The target is the flagellar export protein FliJ from Paracoccaceae.

Target sequence: MKDRRLRQLLVLTDLIRDRSLENLRRAAAERDLTRALIAGLEAPPASDLPALAAAQVALSYQRWADERRRELNMQLARQMVSVAQRQAEARLAFGRAEVLHRLATPGRR

Starting antibody Fv, numbered sequentially along each chain: VH: QITLKESGPTLVKPTQTLTLTCTVSGFSLTDNGVNWIRQPPGKALEWLGVIKIIGGKSYNAAFMSRLTITKDNSKNQVVLTMNNMDPVDTATYYCARATFPVVLSPFDYWGQGTLVTVSS VL: DIQMTQSPSSLSASVGDRVTITCKASQDITYNLAWYQQKPGKAPKLLIYDVIMRATGVPDRFSGSGYGTDFTFTISSLQPEDIATYFCQQYKSSPATFGQGTKLEIK

The two are predicted to dock like this:
């Protein structure tokens, strides 16, 4: 017979694990979107303009893209820290759930 | 401090031409495009068009035949001209700064808007 | 034209609640999606652009997520000053188009 306290603890631990995995998934998705935004800055918009006007547009785009890249790199750095923190939390929650499931398994000793 | 302000008539008769002027401050029309957007009473916003940093224009096809956007970089002014006004064109008209130096963009700064009523 | 459909059209919530508004595009817009707040009689205010980027001065309680056609805007803890209409905008394909808005009220 399973201990009532052990069953209640398993339910709670499984919920904490599931939440930690969702938090990790969300953080990773935000990081990956920021990476896509940075990658999108490397190709300026296509233009059917004469050479002089095209050069003026390219310079304006380059100035804007440089400032935006700085902003996005700062955001990416924060997101990489957040992903690492969520990964550590998920590893801990997963390990705790695994230990408790082993304790609840018949034949554990 | 970035500002935009719309000015022009608030009452227009059907078939007349609407002319609105957007006066900008705190940024250069050579660095950011300016868009015109309208909001009919109780309805969603409608994008009308943009004038880009080098003077190129892009218009919403639904308004393209009646719509002209021009600018004067030295006066910090963008002008909307819309021909053949109809009562359905009654709306609050906004000018707004393009956040990105591309045709389609979010709008980070908006004018206060001006209500234009089209009626006999 | 790309249609932007918001859900719900209106909602009522209490201070401190988590509020979620969704926006669906009729075509793939990747990450070219912004969220605005509009208070009665005022111009729209940009809150979020490129799905996740908060505009300058926008509090942390406002956030966004999504990619492609399905997007979510969240207020993590509703404040009294958040009474407004919220709407999305796509800037992937001309003409730029806006959602019809979600009117948010405090109980």
């Amino acid at each position: 017979m399973k201990d009532r306290r052990l069953r209640q603890l398993l339910v709670l631990t499984d919920l904490i694990r599931d939440r930690s995995l969702e938090n990790l998934r969300r953080a990773a998705a935000e990081r990956d979107l920021t990476r896509a935004l940075i990658a999108g800055l490397e190709a300026p918009p296509a233009s059917d303009l004469p050479a002089l006007a095209a050069a003026q547009v390219a310079l304006s785009y380059q100035r804007w893209a440089d400032e935006r890249r700085r902003e996005l790199n700062m955001q990416l750095a924060r997101q990489m820290v957040s992903v690492a923190q969520r990964q550590a939390e998920a590893r801990l929650a997963f390990g705790r759930a695994e230990v408790l499931h082993r304790l609840a398994t018949p034949g554990r000793r | 401090q970035i500002t935009l302000k719309e000015s022009g008539p608030t009452l227009v008769k059907p078939t007349q031409t609407l002319t609105l002027t957007c006066t900008v401050s705190g940024f250069s029309l050579t660095d950011n495009g300016v868009n015109w957007i309208r909001q009919p009473p109780g309805k969603a916003l409608e994008w009308l068009g943009v004038i880009k940093i080098i003077g190129g224009k892009s218009y919403n096809a639904a308004f393209m035949s009646r719509l002209t956007i021009t600018k004067d970089n030295s006066k910090n002014q963008v002008v909307l001209t819309m021909n053949n006004m109809d009562p359905v064109d009654t709306a609050t008209y906004y000018c707004a700064r393009a956040t990105f130096p591309v045709v389609l963009s979010p709008f980070d700064y908006w004018g206060q808007g001006t209500l234009v009523t089209v009626s006999s | 034209d790309i249609q932007m459909t918001q859900s719900p059209s209106s909602l009522s919530a209490s201070v401190g609640d988590r509020v979620t508004i969704t926006c669906k595009a009729s075509q793939d817009i990747t990450y070219n999606l912004a969220w605005y707040q509009q208070k009665p009689g005022k111009a729209p205010k940009l809150l979020i652009y490129d799905v996740i980027m908060r505009a300058t001065g926008v509090p942390d309680r406002f956030s966004g997520s999504g990619y492609g056609t399905d997007f979510t805007f969240t207020i993590s803890s509703l404040q009294p000053e958040d009474i407004a209409t919220y709407f999305c905008q796509q800037y992937k394909s001309s003409p730029a188009t806006f959602g019809q808005g979600t009117k948010l009220e405090i109980k």

Every structure and outcome described here is computed rather than measured.

The first design makes the light-chain changes Y49→W/I52→V. Framework residue Y49 only grazes target R68 and E71, while I52, in CDR-L2, rests on target L33. With these changes, the predicted association with FliJ seems to deteriorate, so the starting antibody remains the baseline. The variant cannot be placed reliably on the target, and either the larger ring or the shortened side chain could be responsible.

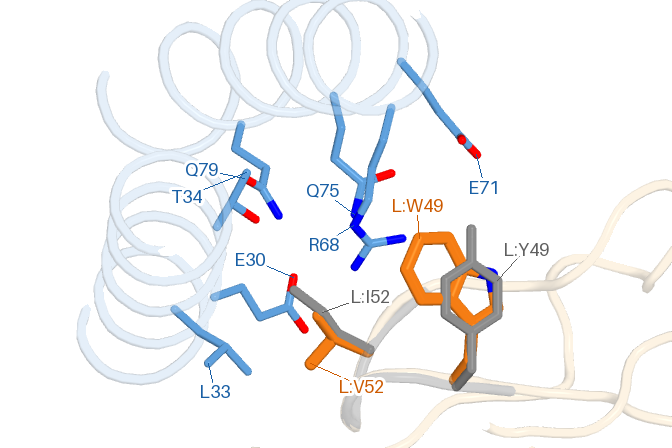
Light-chain Y49→W/I52→V is overlaid on the earlier pose near target L33, R68 and E71, with old side chains gray, new ones orange and target residues blue. In every panel, a dashed line is a polar contact in that particular model; the text counts only contacts that most of the models share.

Heavy-chain P101→M replaces a CDR-H3 proline that sits against target Y61 and W64. If tested, this design is expected to come out behind the baseline. Its binding position is uncertain. Proline may both stiffen the loop and fit compactly against the aromatic rings, which a flexible methionine would do less well.

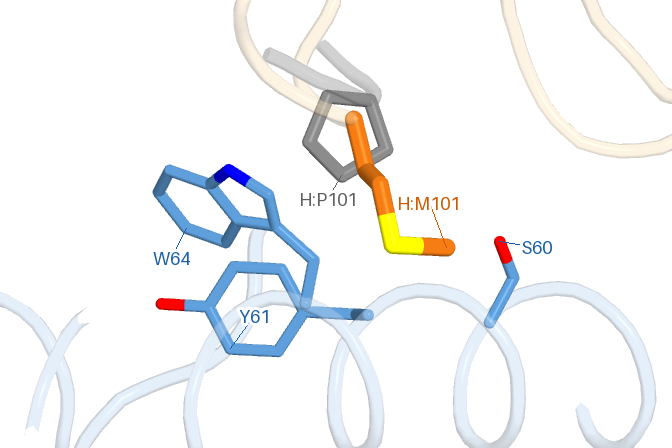
Heavy-chain P101→M is overlaid on the earlier pose beside target S60, Y61 and W64.

Next comes light-chain Y31→L/D50→I. Y31, in CDR-L1, covers target L33, A36 and L37, while D50, in CDR-L2, touches target L37 and forms a salt bridge with target R68. This variant is predicted to bind more weakly than the baseline. No dependable arrangement emerges, but aliphatic side chains may be poor compensation for losing a broad ring and a charge pair.

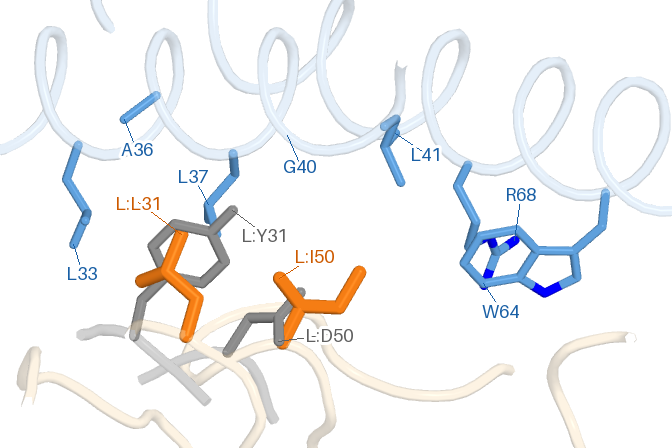
Light-chain Y31→L/D50→I is shown with target L33, A36, L37 and R68.

Heavy-chain I54→V/light-chain Y31→I shortens a CDR-H2 residue lying against target L49 and V57 and again replaces the tyrosine over target L33, A36 and L37. If these changes go ahead, the baseline is expected to remain the better binder. The new contacts are unresolved. Both changes reduce side-chain surface, and their effects cannot be separated here.

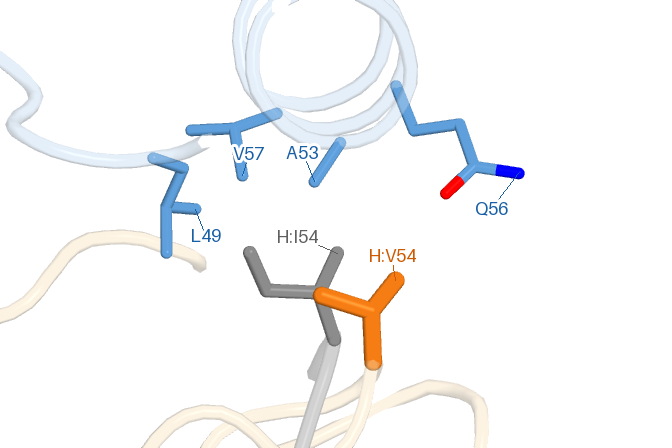
Heavy-chain I54→V appears among target L49, A53, Q56 and V57.

Light-chain M53→N puts a small amide in place of a CDR-L2 methionine that leans on target L72 and Q75. Predicted binding is sharply up against the baseline, and this design takes over that role. N53 hydrogen-bonds to target R68 and Q75, and light-chain Y49 now settles against target R68. Asparagine can both accept and donate hydrogen bonds, which probably suits these polar partners better than methionine does.

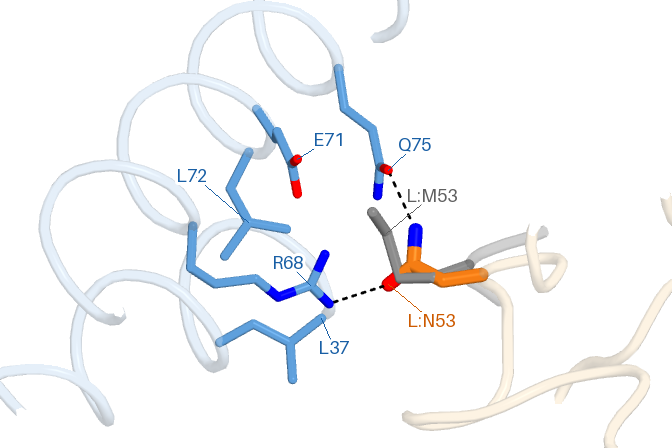
Light-chain M53→N is shown with target R68, L72 and Q75.

On this new baseline, heavy-chain F100→H/light-chain D50→P alters the CDR-H3 ring against target W64 and the aspartate that meets target L37 and R68. Predicted affinity is greatly diminished, and neither change is kept. The model yields no trustworthy complex. Proline cannot form the salt bridge and may distort CDR-L2, though the histidine could also contribute.

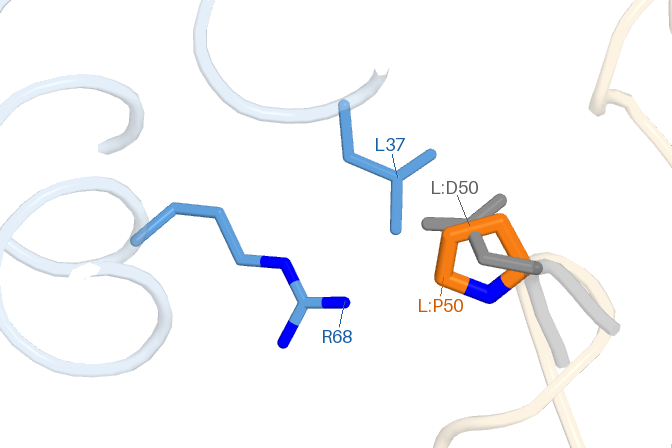
Light-chain D50→P appears beside target L37 and R68.

Light-chain V51→Q changes a CDR-L2 valine in contact with target L33. With glutamine there, the modelled association seems to deteriorate severely relative to the baseline. Although the variant's placement is unclear, a longer, polar side chain is plausibly a poor partner for leucine, and it might also disturb the loop.

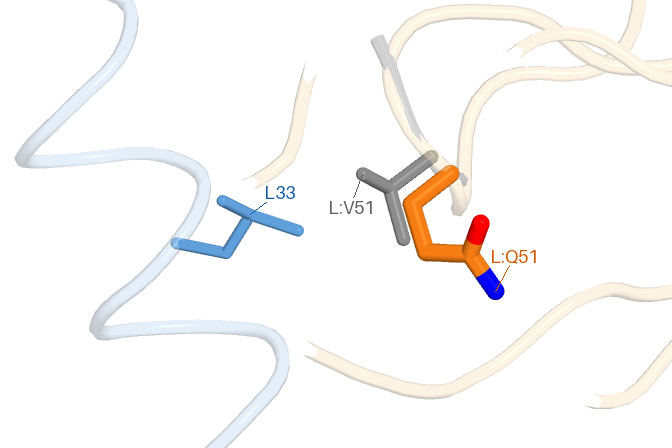
Light-chain V51→Q is drawn next to target L33.

Heavy-chain I54→T/light-chain I52→A replaces two isoleucines, the first touching target L49 and V57 and the second target L33. In a test, this design is predicted to finish far behind the baseline. Its contacts cannot be assigned with confidence. Removing hydrophobic surface from two separate parts of the interface at once is a likely cause.

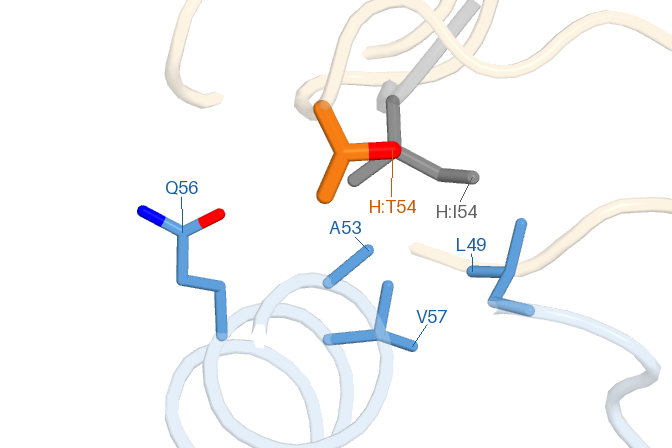
Heavy-chain I54→T is shown with target L49, A53, Q56 and V57.

Light-chain N53→H exchanges the asparagine bonded to target R68 and Q75 for an imidazole ring. The variant is expected to show much weaker binding than the baseline, and it finds no well-defined position on FliJ. Histidine can also form hydrogen bonds, so the result suggests that size and geometry matter here as well as polarity.

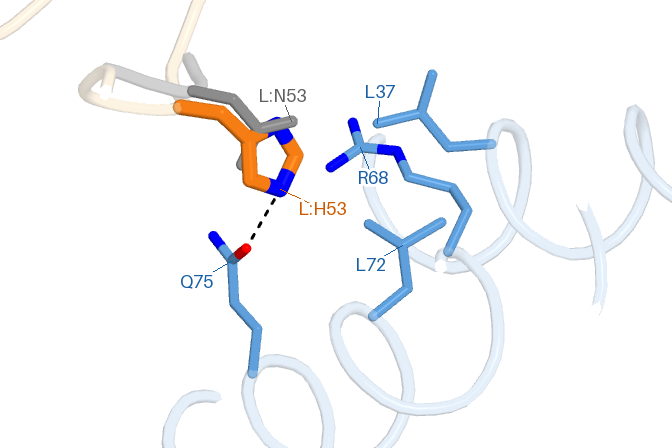
Light-chain N53→H appears near target L37, R68, L72 and Q75.

Light-chain D50→I/N53→D changes two partners of target R68: the salt-bridging aspartate and the asparagine that also reaches target Q75. If both go ahead, the baseline is predicted to be the better binder by far. No reliable structure results. The loop keeps its net charge, so the trouble may lie in where that charge sits, or in aspartate's lack of a side-chain hydrogen-bond donor.

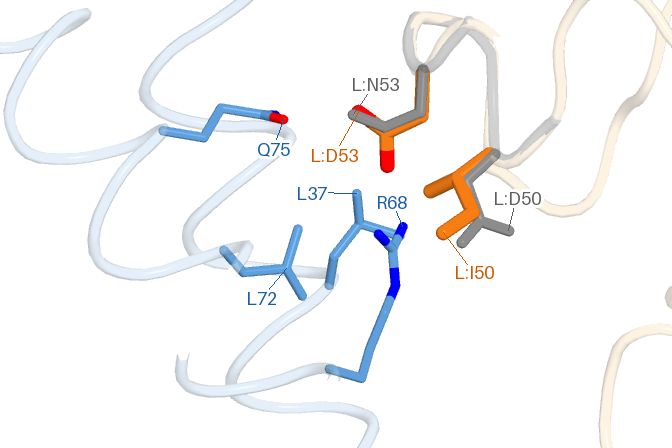
Light-chain D50→I/N53→D is overlaid on the earlier pose near target L37, R68 and Q75.

Heavy-chain D31→I/light-chain N53→L makes two polar positions hydrophobic. D31, in CDR-H1, just brushes target S60, while N53 bonds to target R68 and Q75. Computed binding is steeply down against the baseline, and the complex is poorly defined. Leucine resembles asparagine in shape but cannot make its hydrogen bonds, a plausible explanation that leaves the heavy-chain change's share unknown.

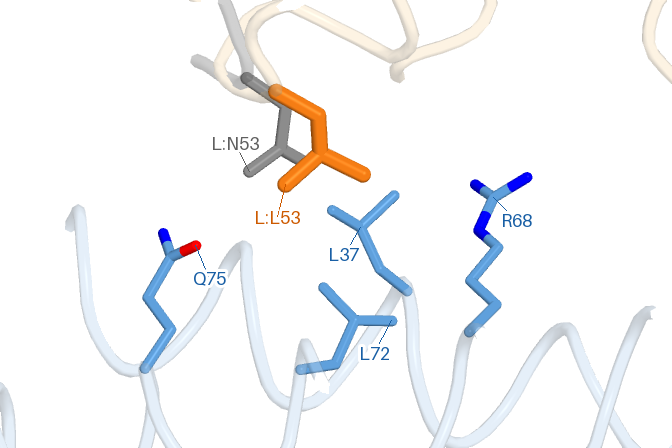
Light-chain N53→L is drawn with target L37, R68, L72 and Q75.

Heavy-chain P101→E/light-chain Y31→N replaces the proline against target Y61 and W64 and the tyrosine across target L33, A36 and L37. Modelled affinity is much diminished versus the baseline. The new side chains cannot be located dependably, but both introduce strongly polar groups where the old ones met largely nonpolar surfaces, which probably costs packing.

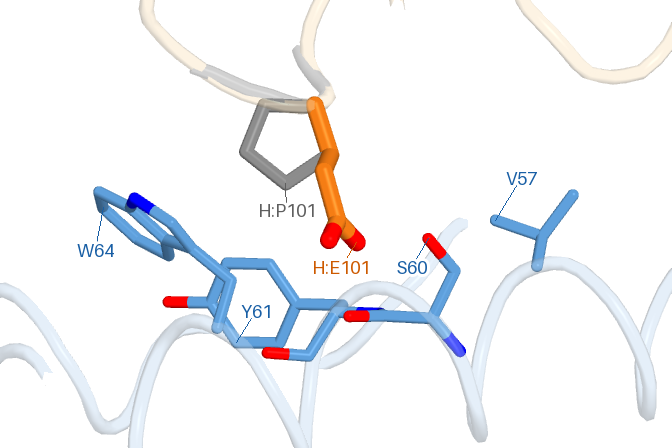
Heavy-chain P101→E is overlaid on the earlier pose beside target V57, S60, Y61 and W64.

Heavy-chain I54→V/F100→N shrinks the isoleucine on target L49 and V57 and the phenylalanine on target W64. With this pair, the predicted association seems to improve, and both changes join light-chain N53 in the baseline. V54 lies against target A53 and V57, and N100 still meets target W64. Elsewhere in the heavy chain, T99 gains a backbone hydrogen bond to target W64 and V103 reaches target P45, while P101 leaves target Y61. CDR-H3 may be settling more favorably, though neither change can be credited alone.

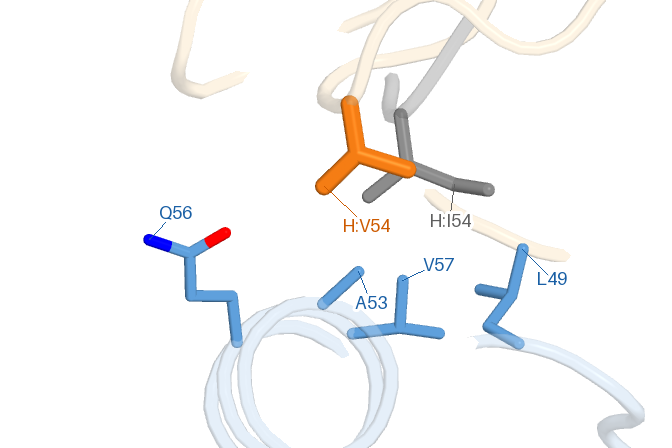
Heavy-chain I54→V is shown beside target L49, A53, Q56 and V57.

Heavy-chain D31→E/N100→D lengthens the acid that skims target S60 and makes the residue against target W64 acidic. If tested, the design is expected to fall far behind the baseline. The antibody adopts a different pose, in which neither new residue keeps a consistent target contact. The cost of burying a carboxylate against tryptophan is one possible reason.

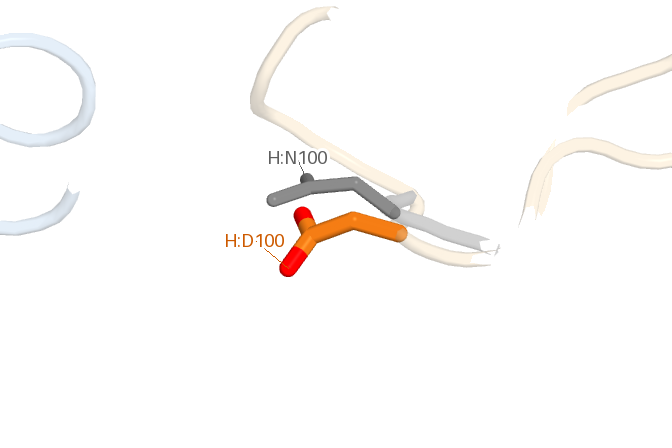
Heavy-chain N100→D is shown with the old binder overlaid on the new pose and no target residue near enough to draw.

Heavy-chain I53→V/light-chain V51→I removes a carbon from a CDR-H2 residue touching target V57 and adds one to the valine on target L33. The variant is predicted to bind more weakly than the baseline. Neither replacement stays in contact with the target, hinting that at least one site needs a particular shape as well as hydrophobicity.

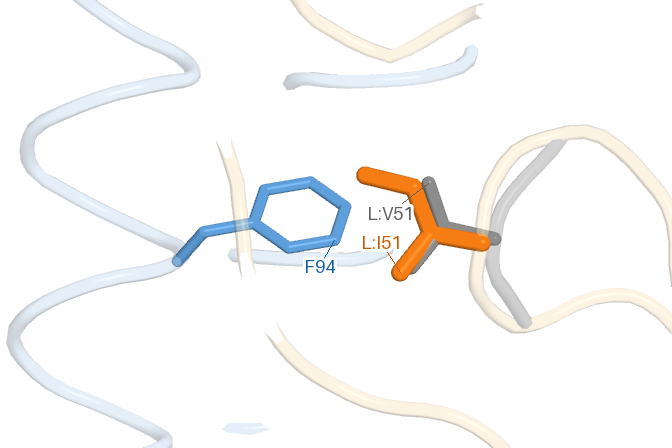
Light-chain V51→I appears with target F94, the old binder being overlaid on the new pose.

Light-chain N53→T substitutes a hydroxyl for the amide that links target R68 and Q75. If this change goes ahead, the baseline is expected to remain much the better binder. T53 presses against target R68 and hydrogen-bonds to it, but the bond to target Q75 is gone. The shorter, branched threonine apparently cannot span both partners.

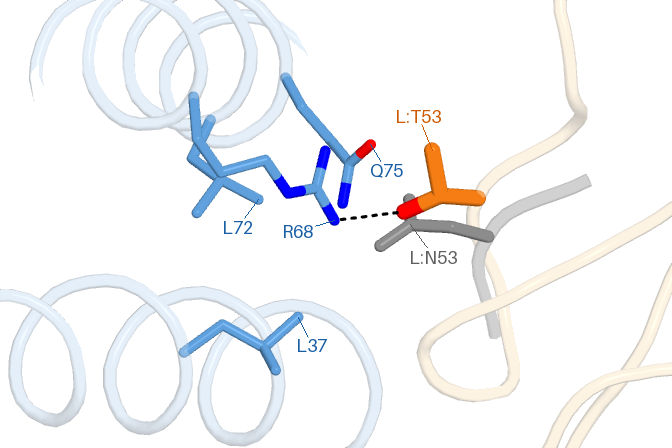
Light-chain N53→T is shown among target L37, R68, L72 and Q75.

Heavy-chain V54→Y/N100→R enlarges the valine on target A53 and V57 and the asparagine on target W64. Predicted binding is up, and this design becomes the baseline. Y54 lies along target Q56 and V57 and hydrogen-bonds to target S60 and the backbone of Q56. R100 rests on target W64, although its positive charge is close to target R68. Heavy-chain T99 loses its bond to target W64, and light-chain Y49 loses its contacts with target R68. The tyrosine's bonds and the arginine's packing may together outweigh those costs.

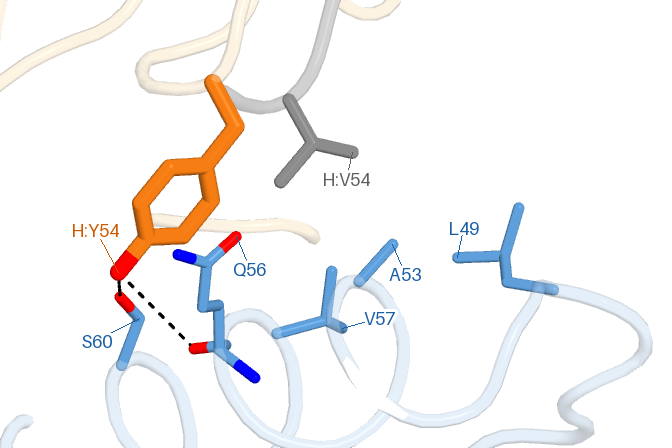
Heavy-chain V54→Y is drawn with target A53, Q56, V57 and S60.

Heavy-chain T99→D/light-chain T30→V changes a CDR-H3 threonine that now only grazes target W64 and a CDR-L1 threonine with no lasting target contact. Predicted affinity is about the same, and the baseline stays. Neither new residue engages the target any further. Light-chain Y49 regains its packing and hydrogen bond with target R68, and heavy-chain R100 is no longer near that like charge, but heavy-chain V102 loses target V57. These shifts may roughly cancel.

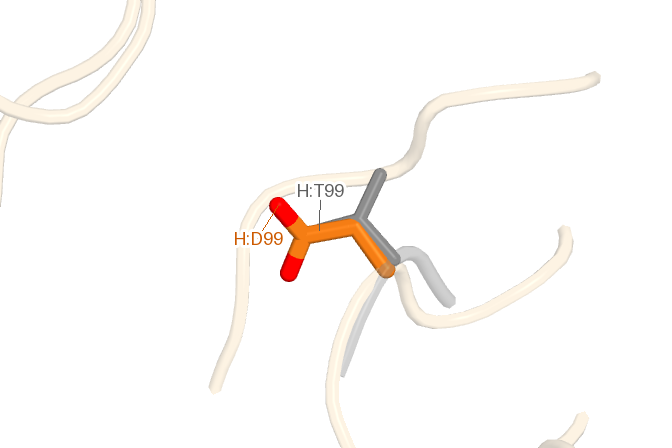
Heavy-chain T99→D is shown with no target residue close enough to draw.

The best design overall carries heavy-chain I54→Y/F100→R and light-chain M53→N. It is predicted to bind far better than the starting antibody, and its interface is modelled with confidence.

Final sequence: VH: QITLKESGPTLVKPTQTLTLTCTVSGFSLTDNGVNWIRQPPGKALEWLGVIKIYGGKSYNAAFMSRLTITKDNSKNQVVLTMNNMDPVDTATYYCARATRPVVLSPFDYWGQGTLVTVSS VL: DIQMTQSPSSLSASVGDRVTITCKASQDITYNLAWYQQKPGKAPKLLIYDVINRATGVPDRFSGSGYGTDFTFTISSLQPEDIATYFCQQYKSSPATFGQGTKLEIK

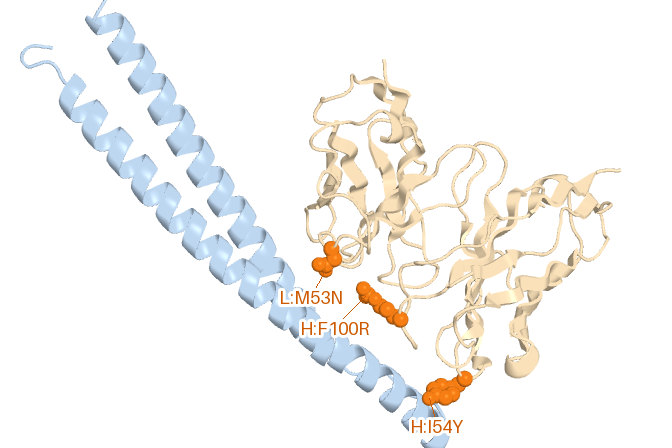
The final complex shows FliJ in pale blue and the antibody in pale orange, with heavy-chain Y54 and R100 and light-chain N53 as orange spheres.

On this helical surface of FliJ, the predictions most clearly favor asparagine at light-chain position 53, where it bridges target R68 and Q75. Methionine, histidine and threonine each fare far worse in direct comparisons. Beside it, the favored designs keep light-chain D50 as a salt-bridge partner for target R68. The nonpolar patch of target L33, A36 and L37 is best served by aromatic and branched hydrophobic side chains, supplied by light-chain Y31, V51, I52 and Y67.

In the heavy chain, the predictions favor proline at 101 against target S60 and W64, with V102 and V103 covering target V57 and Y61. Heavy-chain positions 54 and 100 allow more variety. The best pair, tested only together, is a tyrosine that packs and hydrogen-bonds around target Q56 to S60 and an arginine lying on target W64. The predictions argue against replacing heavy-chain P101 or light-chain N53, or putting glutamine against target L33. Less directly, the paired changes caution against removing the light-chain Y31 ring or D50 charge, trimming light-chain I52, or placing an acid at heavy-chain position 100.